User: The target is an acyl carrier protein from uncultured Mailhella sp.: MNKEKQVYSLLSDILGKDAEYLKSHASETGLWDSLKRIELVFALEEQFEVTFSPAQIAELKTVQNILDIVGKA
The starting binder is a nanobody: EVQLVESGGGQVETGGSLRLSCQASGSPISLYNVAWFRQRPGKEREFVATIFRRGNPTTYGSSVKGRFTISRDNAKSTVYLQMNSLKPEDTAVYYCYARRNRKGSWGQGTQVTVSS

Predicted structure:
Amino acid sequence: MNKEKQVYSLLSDILGKDAEYLKSHASETGLWDSLKRIELVFALEEQFEVTFSPAQIAELKTVQNILDIVGKA
Amino acid sequence: EVQLVESGGGQVETGGSLRLSCQASGSPISLYNVAWFRQRPGKEREFVATIFRRGNPTTYGSSVKGRFTISRDNAKSTVYLQMNSLKPEDTAVYYCYARRNRKGSWGQGTQVTVSS
């Protein structure tokens, strides 16, 4: 499974929304609150071994933000 | 299964300090990413601080940055939150959260009350 598919699977699991919904809303903000944001950060670090800066955590607002961070790892 | 117990809460005057502890049992805290959250009266739980098991920098919510410090003592299986320069708006129940293998665990919370 490529990284992009793995990201959507993880997001779907944590947020309870299907992958097609998340793909069509990849640039939207407001899909998660601050609690879900930290859950996502911890899950992404664990699954993809990405290192987050404080700025990346504060600005983790869209699915596209996540794809960009995981793609660079 | 990790079990988390917070302690160190209490009542303190504005400008004072408290140190919260989150002690892990059943599994070593060294295996977990850990965060502190708080719930102020009438508000949703909000992020306070993170400490990662790997080399990520610690991070803080904007309202506590510069005043609070998260740290970890793996030998004692404990994560701490040092809270300095406390304000009445820091009054909340503080919760420890630890996550590993896609499972998160919460402590029961400890009350912090900051009087004017």
Where do they meet?

Model: On a mostly helical face of the target, where hydrophobic L35, I38, V41, F42, P54 and I57 lie beside acidic E45 and E46. The binder uses all three CDR loops and part of its framework. Numbering runs sequentially along each chain, with no antibody scheme. Every structure and outcome here is predicted, not measured.

User: For the first trial, is binding preserved, improved or reduced by N56S, R99W and N101G?

Model: Greatly reduced, by prediction. In the parent, the best design so far, N56 hydrogen-bonds to target T51, R99 rests on target F42, and N101's backbone bonds to target E46. The variant has no reliable pose to compare.

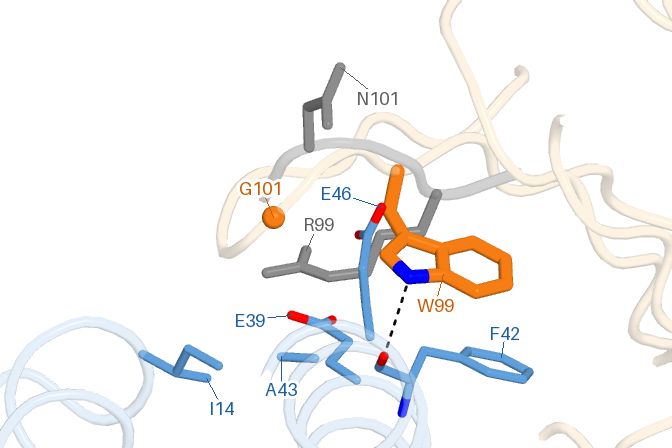
R99W and N101G near target F42 and E46, with old side chains gray, new ones orange and target residues blue. Each close-up shows one of several predicted models, with close polar atoms joined by dashes; the description keeps to bonds found in a majority of the models.

User: Tell me whether N33R, N56R and R99Y affect binding.

Model: They seem to: predicted binding weakens sharply. Binder R33 turns a hydrogen bond with target E45 into a salt bridge, and Y99 adds target A43 and E46. But R56 loses target T51, and binder F52 slips off target V41 and I57, which may outweigh those gains.

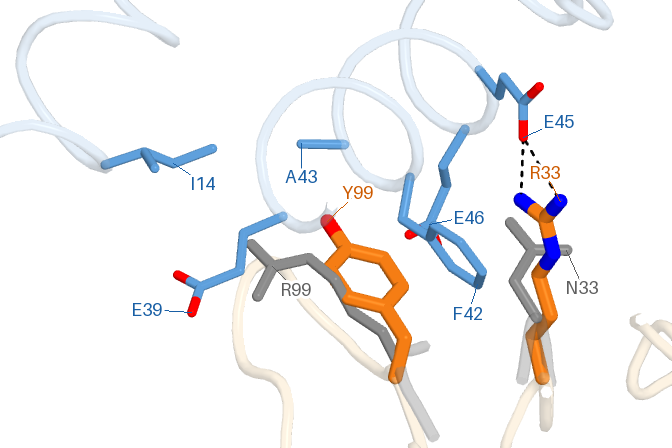
R99Y and N33R with target F42, A43, E45 and E46.

User: Identify the impact of T50S and R99K on binding strength.

Model: Predicted strength decreases. Binder K99 keeps arginine's contact with target F42, but S50, lacking threonine's methyl, no longer reaches target I38. Thinner hydrophobic packing is a possible cause.

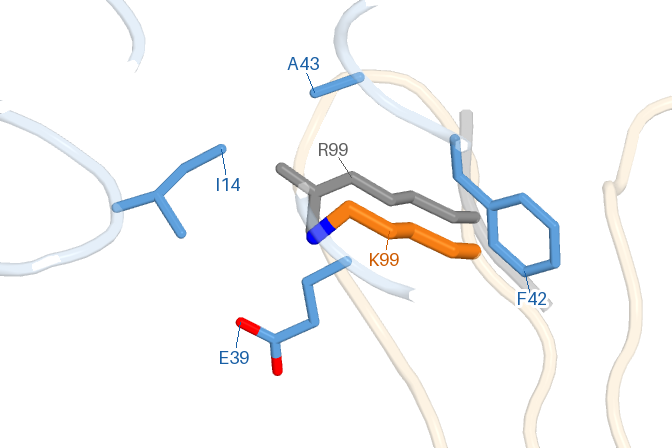
R99K beside target E39, F42 and A43.

User: Is it true that A35G and F52I would leave binding unaffected?

Model: No, predicted binding drops steeply, and no dependable pose emerges. Both binder positions originally touch target F42, and the ring at 52 also covers target V41, E45 and I57. Shrinking both probably leaves that patch poorly filled.

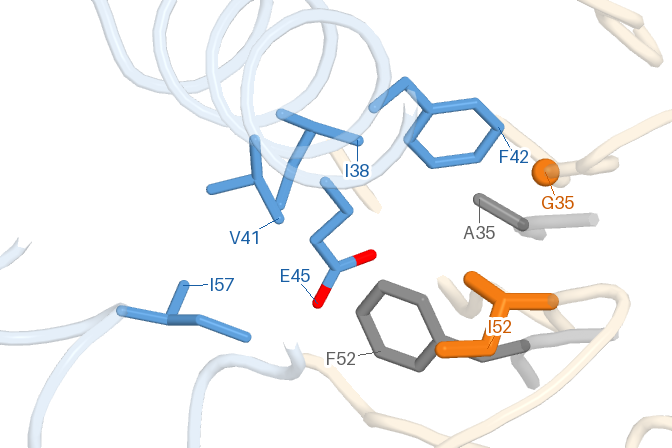
F52I and A35G with target V41, F42 and I57.

User: Do N33K, R54H and N101D leave binding intact?

Model: No, they are predicted to impair it badly, leaving the pose uncertain. The parent's N33 and R54 both engage target E45. Histidine is a poor substitute in a salt bridge, and binder D101 could bring negative charge near target E46.

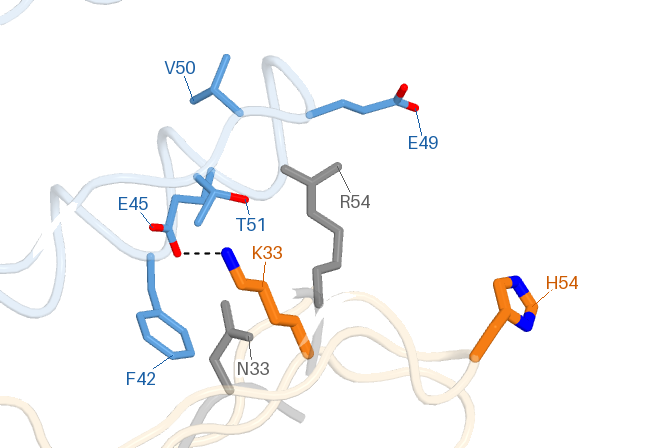
N33K and R54H around target E45.

User: Does the R54I, N56M, Y97Q variant hold the target more tightly?

Model: Seemingly not; its modelled grip loosens greatly. The three positions give up target E45, T51 and F42 respectively. Binder R99 finds a salt bridge with target E39, apparently too little compensation.

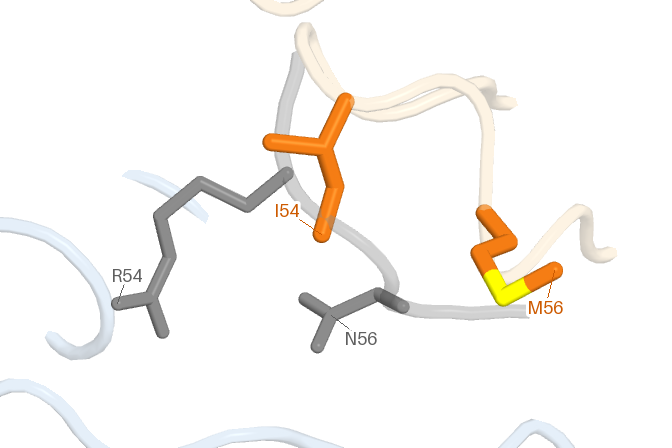
N56M and R54I, with the old binder laid onto the new pose and no target residue close enough to draw.

User: Is binding preserved, improved or reduced after F52M, R54G and N56F?

Model: Reduced, the prediction says. Binder M52 keeps target F42 and E45 but misses V41 and I57, perhaps for want of a broad ring. G54 forfeits the salt bridge, and F56 makes no lasting contact.

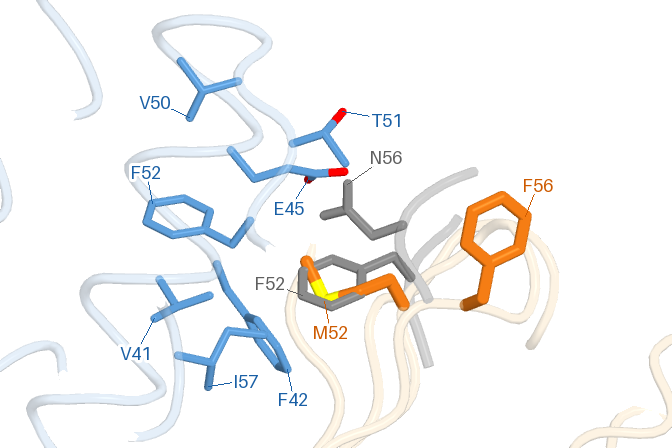
F52M and N56F near target V41, F42, T51 and I57.

User: Tell me whether Y97H, R99S and R100Q affect binding.

Model: They don't appear to, as modelled, so the parent stays. Binder H97 only grazes target F42, S99 still rests on it, and position 100 brushes target E46 either way. The original three side chains seem dispensable.

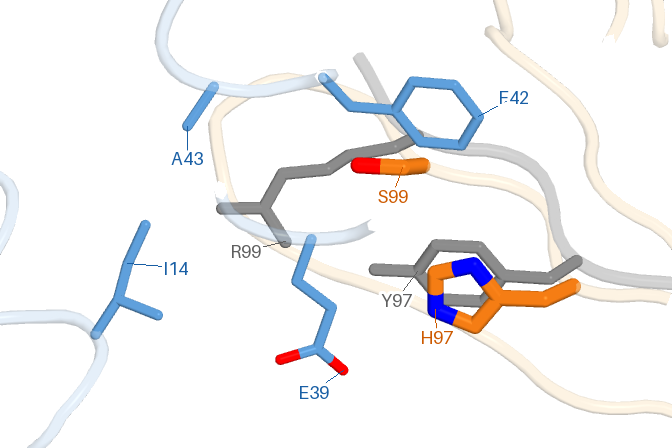
R99S and Y97H near target E39 and F42.

User: What impact do V34A, R99W and N101G have on binding strength?

Model: Predicted strength falls sharply, with no trustworthy pose. Binder V34 only skims target F42, so suspicion falls on the pair shared with the first trial. Tryptophan may crowd the interface, or glycine may loosen CDR3.

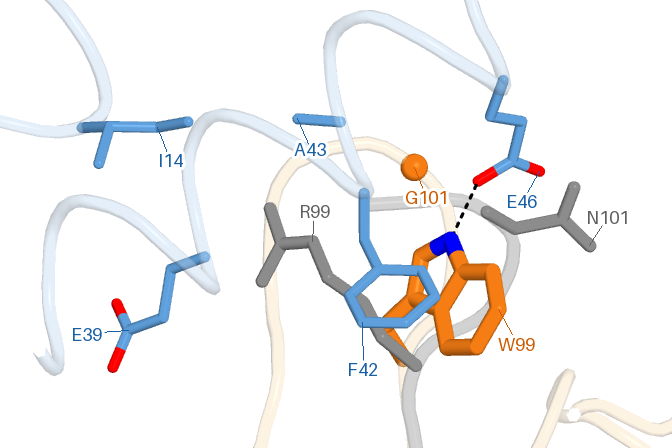
R99W and N101G near target F42, A43 and E46.

User: Would P57A and T59A leave binding unaffected?

Model: No, binding is expected to drop. Binder A57 leaves target P54, while A59 keeps P54 but loses target I57. Binder T50 also loses target I38, so this hydrophobic flank looks less well covered.

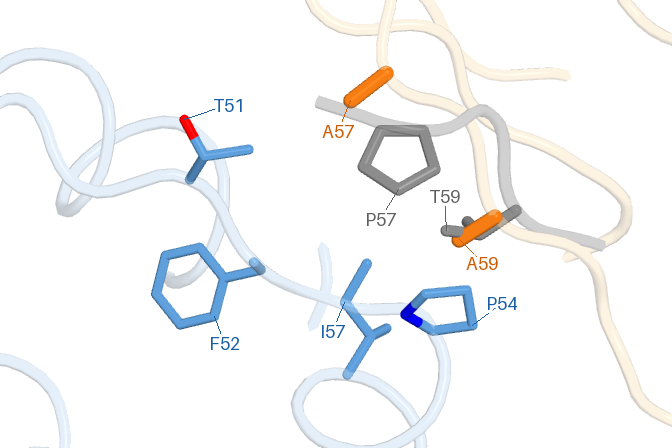
T59A and P57A beside target P54 and I57.

User: Do N56D, R99Y and R102G leave binding intact?

Model: Yes, and they are predicted to improve it, making this the new parent. Binder Y99 adds target A43 to F42, plausibly because a ring suits that nonpolar surface. D56 abandons target T51, and G102 loses target Q47 but keeps its backbone bond to E46. R99Y also appeared in a losing trial, so the accompanying edits matter.

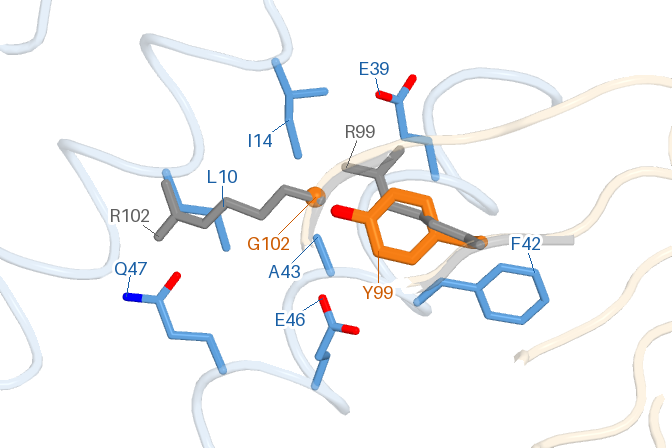
R99Y and R102G with target F42, A43, E46 and Q47.

User: Does the N33T, F52M, G102P variant hold on more tightly?

Model: Seemingly not; its predicted grip is far looser and its pose unresolved. The edits disturb the binder's partners for target F42 and E45, and proline, lacking a backbone NH, could break the bond to target E46.

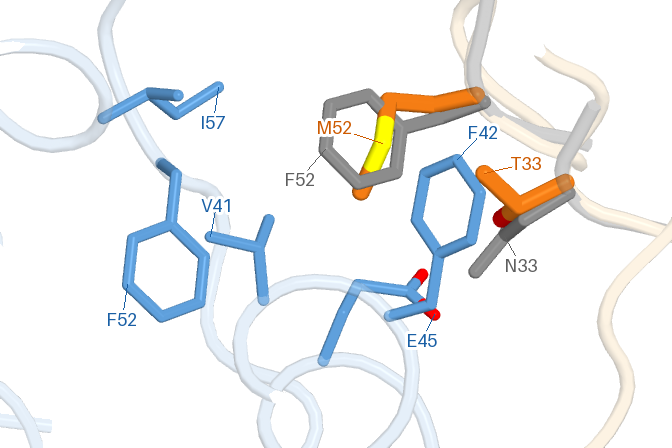
F52M and N33T near target F42 and E45, with the variant laid onto the earlier design's pose.

User: Is binding preserved, improved or reduced with N33R, P57A and Y99F?

Model: Much reduced, by prediction. The parent's N33 and Y99 touch target F42, and its P57 touches target P54. With no credible new pose, contacts cannot identify the cause.

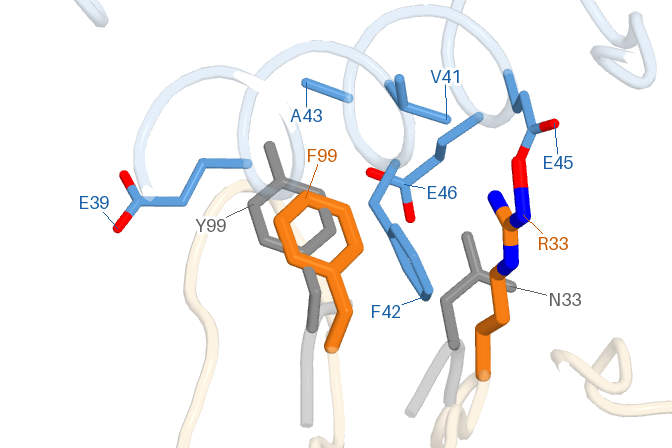
Y99F and N33R around target F42 and E45.

User: Tell me whether T59F and G102R affect binding.

Model: They seem to: predicted binding improves, and both carry forward. Binder F59 keeps target P54 and I57 and adds A58. The restored R102 now lies against target L10 and forms a salt bridge with D13. Wider hydrophobic cover and charge pairing could both help, although binder T50 loses target I38.

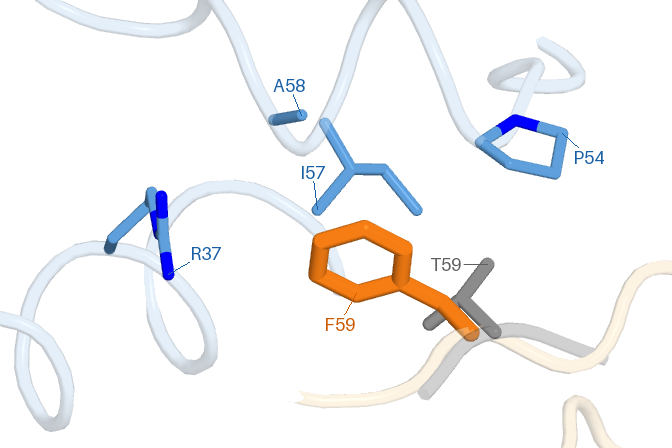
T59F with target R37, P54, I57 and A58.

User: Identify the impact of F52L, Y97R and Y99H.

Model: Computed binding strength decreases greatly. Binder L52 keeps much of the ring's packing but loses target E45. R97 leaves target F42, and H99 bonds to target E46 but sheds E39 and A43. Contacts with target P54 and L35 also vanish, suggesting the binder shifts.

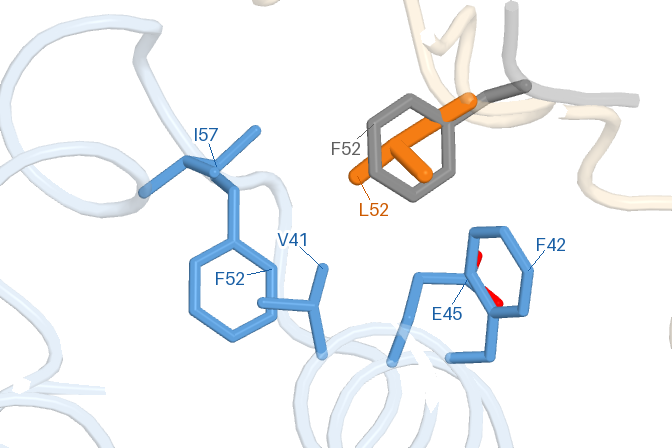
F52L among target V41, F42, E45 and I57.

User: Is it true that N33L, F52Y and F59W would leave binding unaffected?

Model: No, predicted binding plunges. Binder L33 cannot hydrogen-bond to target E45. Y52 does, but leaves target V41, F42 and I57, perhaps drawn away by its hydroxyl. W59, though larger, retains only target P54.

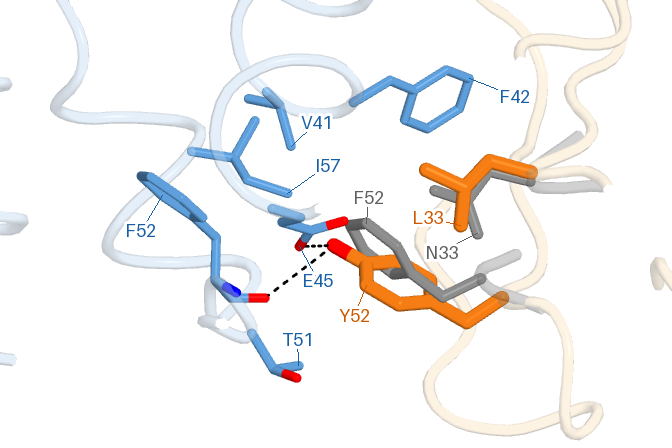
F52Y and N33L with target F42, E45 and T51.

User: Do V34D, A35G and N101T leave binding intact?

Model: No, they impair predicted binding. Binder T101 keeps the backbone bond to target E46, but D34 and G35 lose touch with target F42. Aspartate at a normally inward-facing position might also strain the fold.

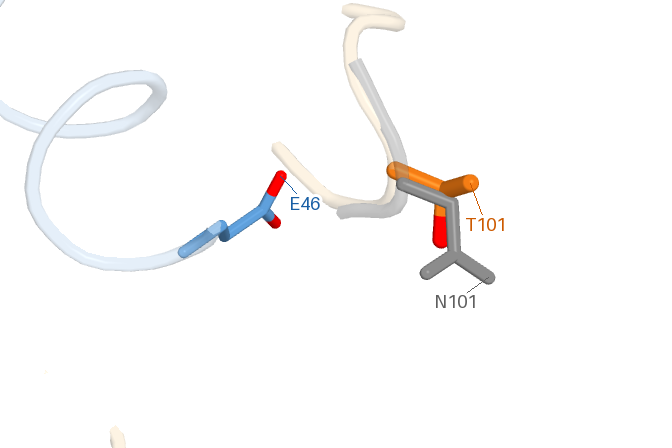
N101T beside target E46.

User: Does the N33W, F52V, Y97N variant hold on more tightly?

Model: Seemingly not; its modelled grip weakens greatly. Binder W33 spreads over target F42, E45 and E46, but V52 loses target V41 and F42, and N97 only skims F42. Bulk at 33 apparently cannot offset those losses.

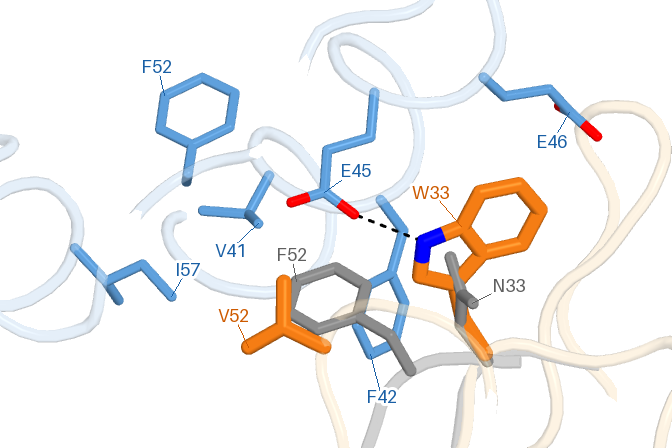
F52V and N33W near target F42, E45 and E46.

User: Is binding preserved, improved or reduced following G55D, P57A and Y97A?

Model: Improved, by prediction, so all three are kept. None of the new residues holds a steady contact: A57 releases target P54, and A97 releases F42. Elsewhere, binder R45, F47 and T50 gain target L35, S34 and I38 respectively, while N33 loses its bond to target E45 and Y99 loses some packing. The smaller side chains may let the framework settle closer, though P57A also featured in losing trials.

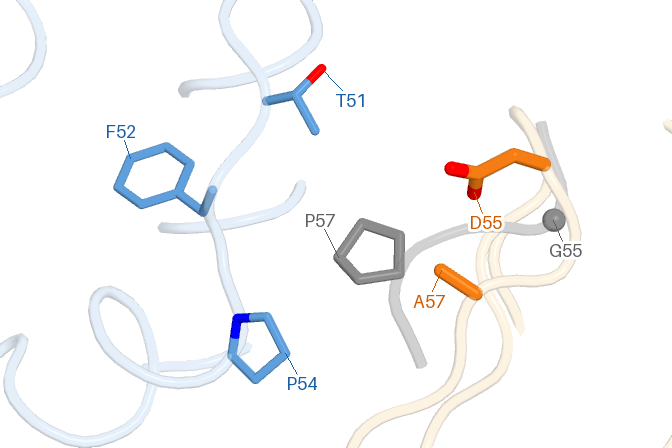
P57A and G55D near target T51, F52 and P54.

User: Which design is best overall?

Model: That variant, which carries G55D, N56D, P57A, T59F, Y97A and R99Y relative to the start. It is predicted to bind far better, with a confidently modelled interface.

Final sequence: EVQLVESGGGQVETGGSLRLSCQASGSPISLYNVAWFRQRPGKEREFVATIFRRDDATFYGSSVKGRFTISRDNAKSTVYLQMNSLKPEDTAVYYCAAYRNRKGSWGQGTQVTVSS

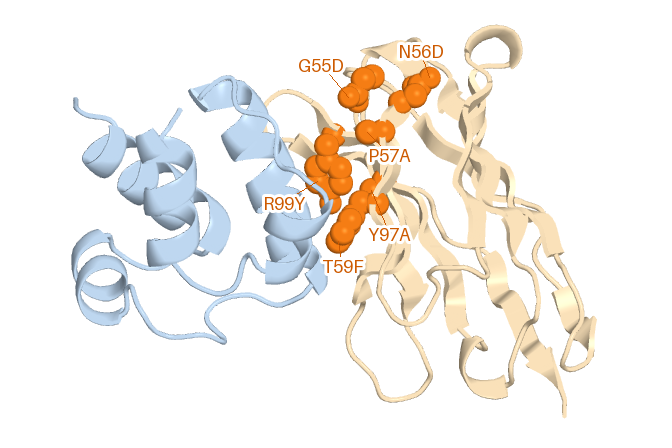
The final complex, with the target pale blue, the binder pale orange and side chains that differ from the start as orange spheres.

User: What does this target want from a binder?

Model: The predictions favor hydrophobic cover centered on target F42, with positive charges at the edges. Edits always came in groups, so individual preferences are inferences.

At the center, they favor binder F52 across target V41, F42 and I57; every trial replacing it fares worse. Binder N33, A35 and Y99 also surround F42, with Y99 hydrogen-bonding to target E39. Binder F59 covers target P54, I57 and A58, while binder F37, R45, F47, T50 and W106 together cover target L35 and I38.

At the edges, they favor binder R54 against target E45, binder R102 against target D13, and a backbone bond from binder N101 to target E46. Binder positions 56, 57 and 97 need no direct contact.

The predictions argue against replacing binder N33, F52, R54 or N101, against glycine at 35, and against assuming bigger is better: tryptophan at 33, 59 or 99 appears only in losing variants.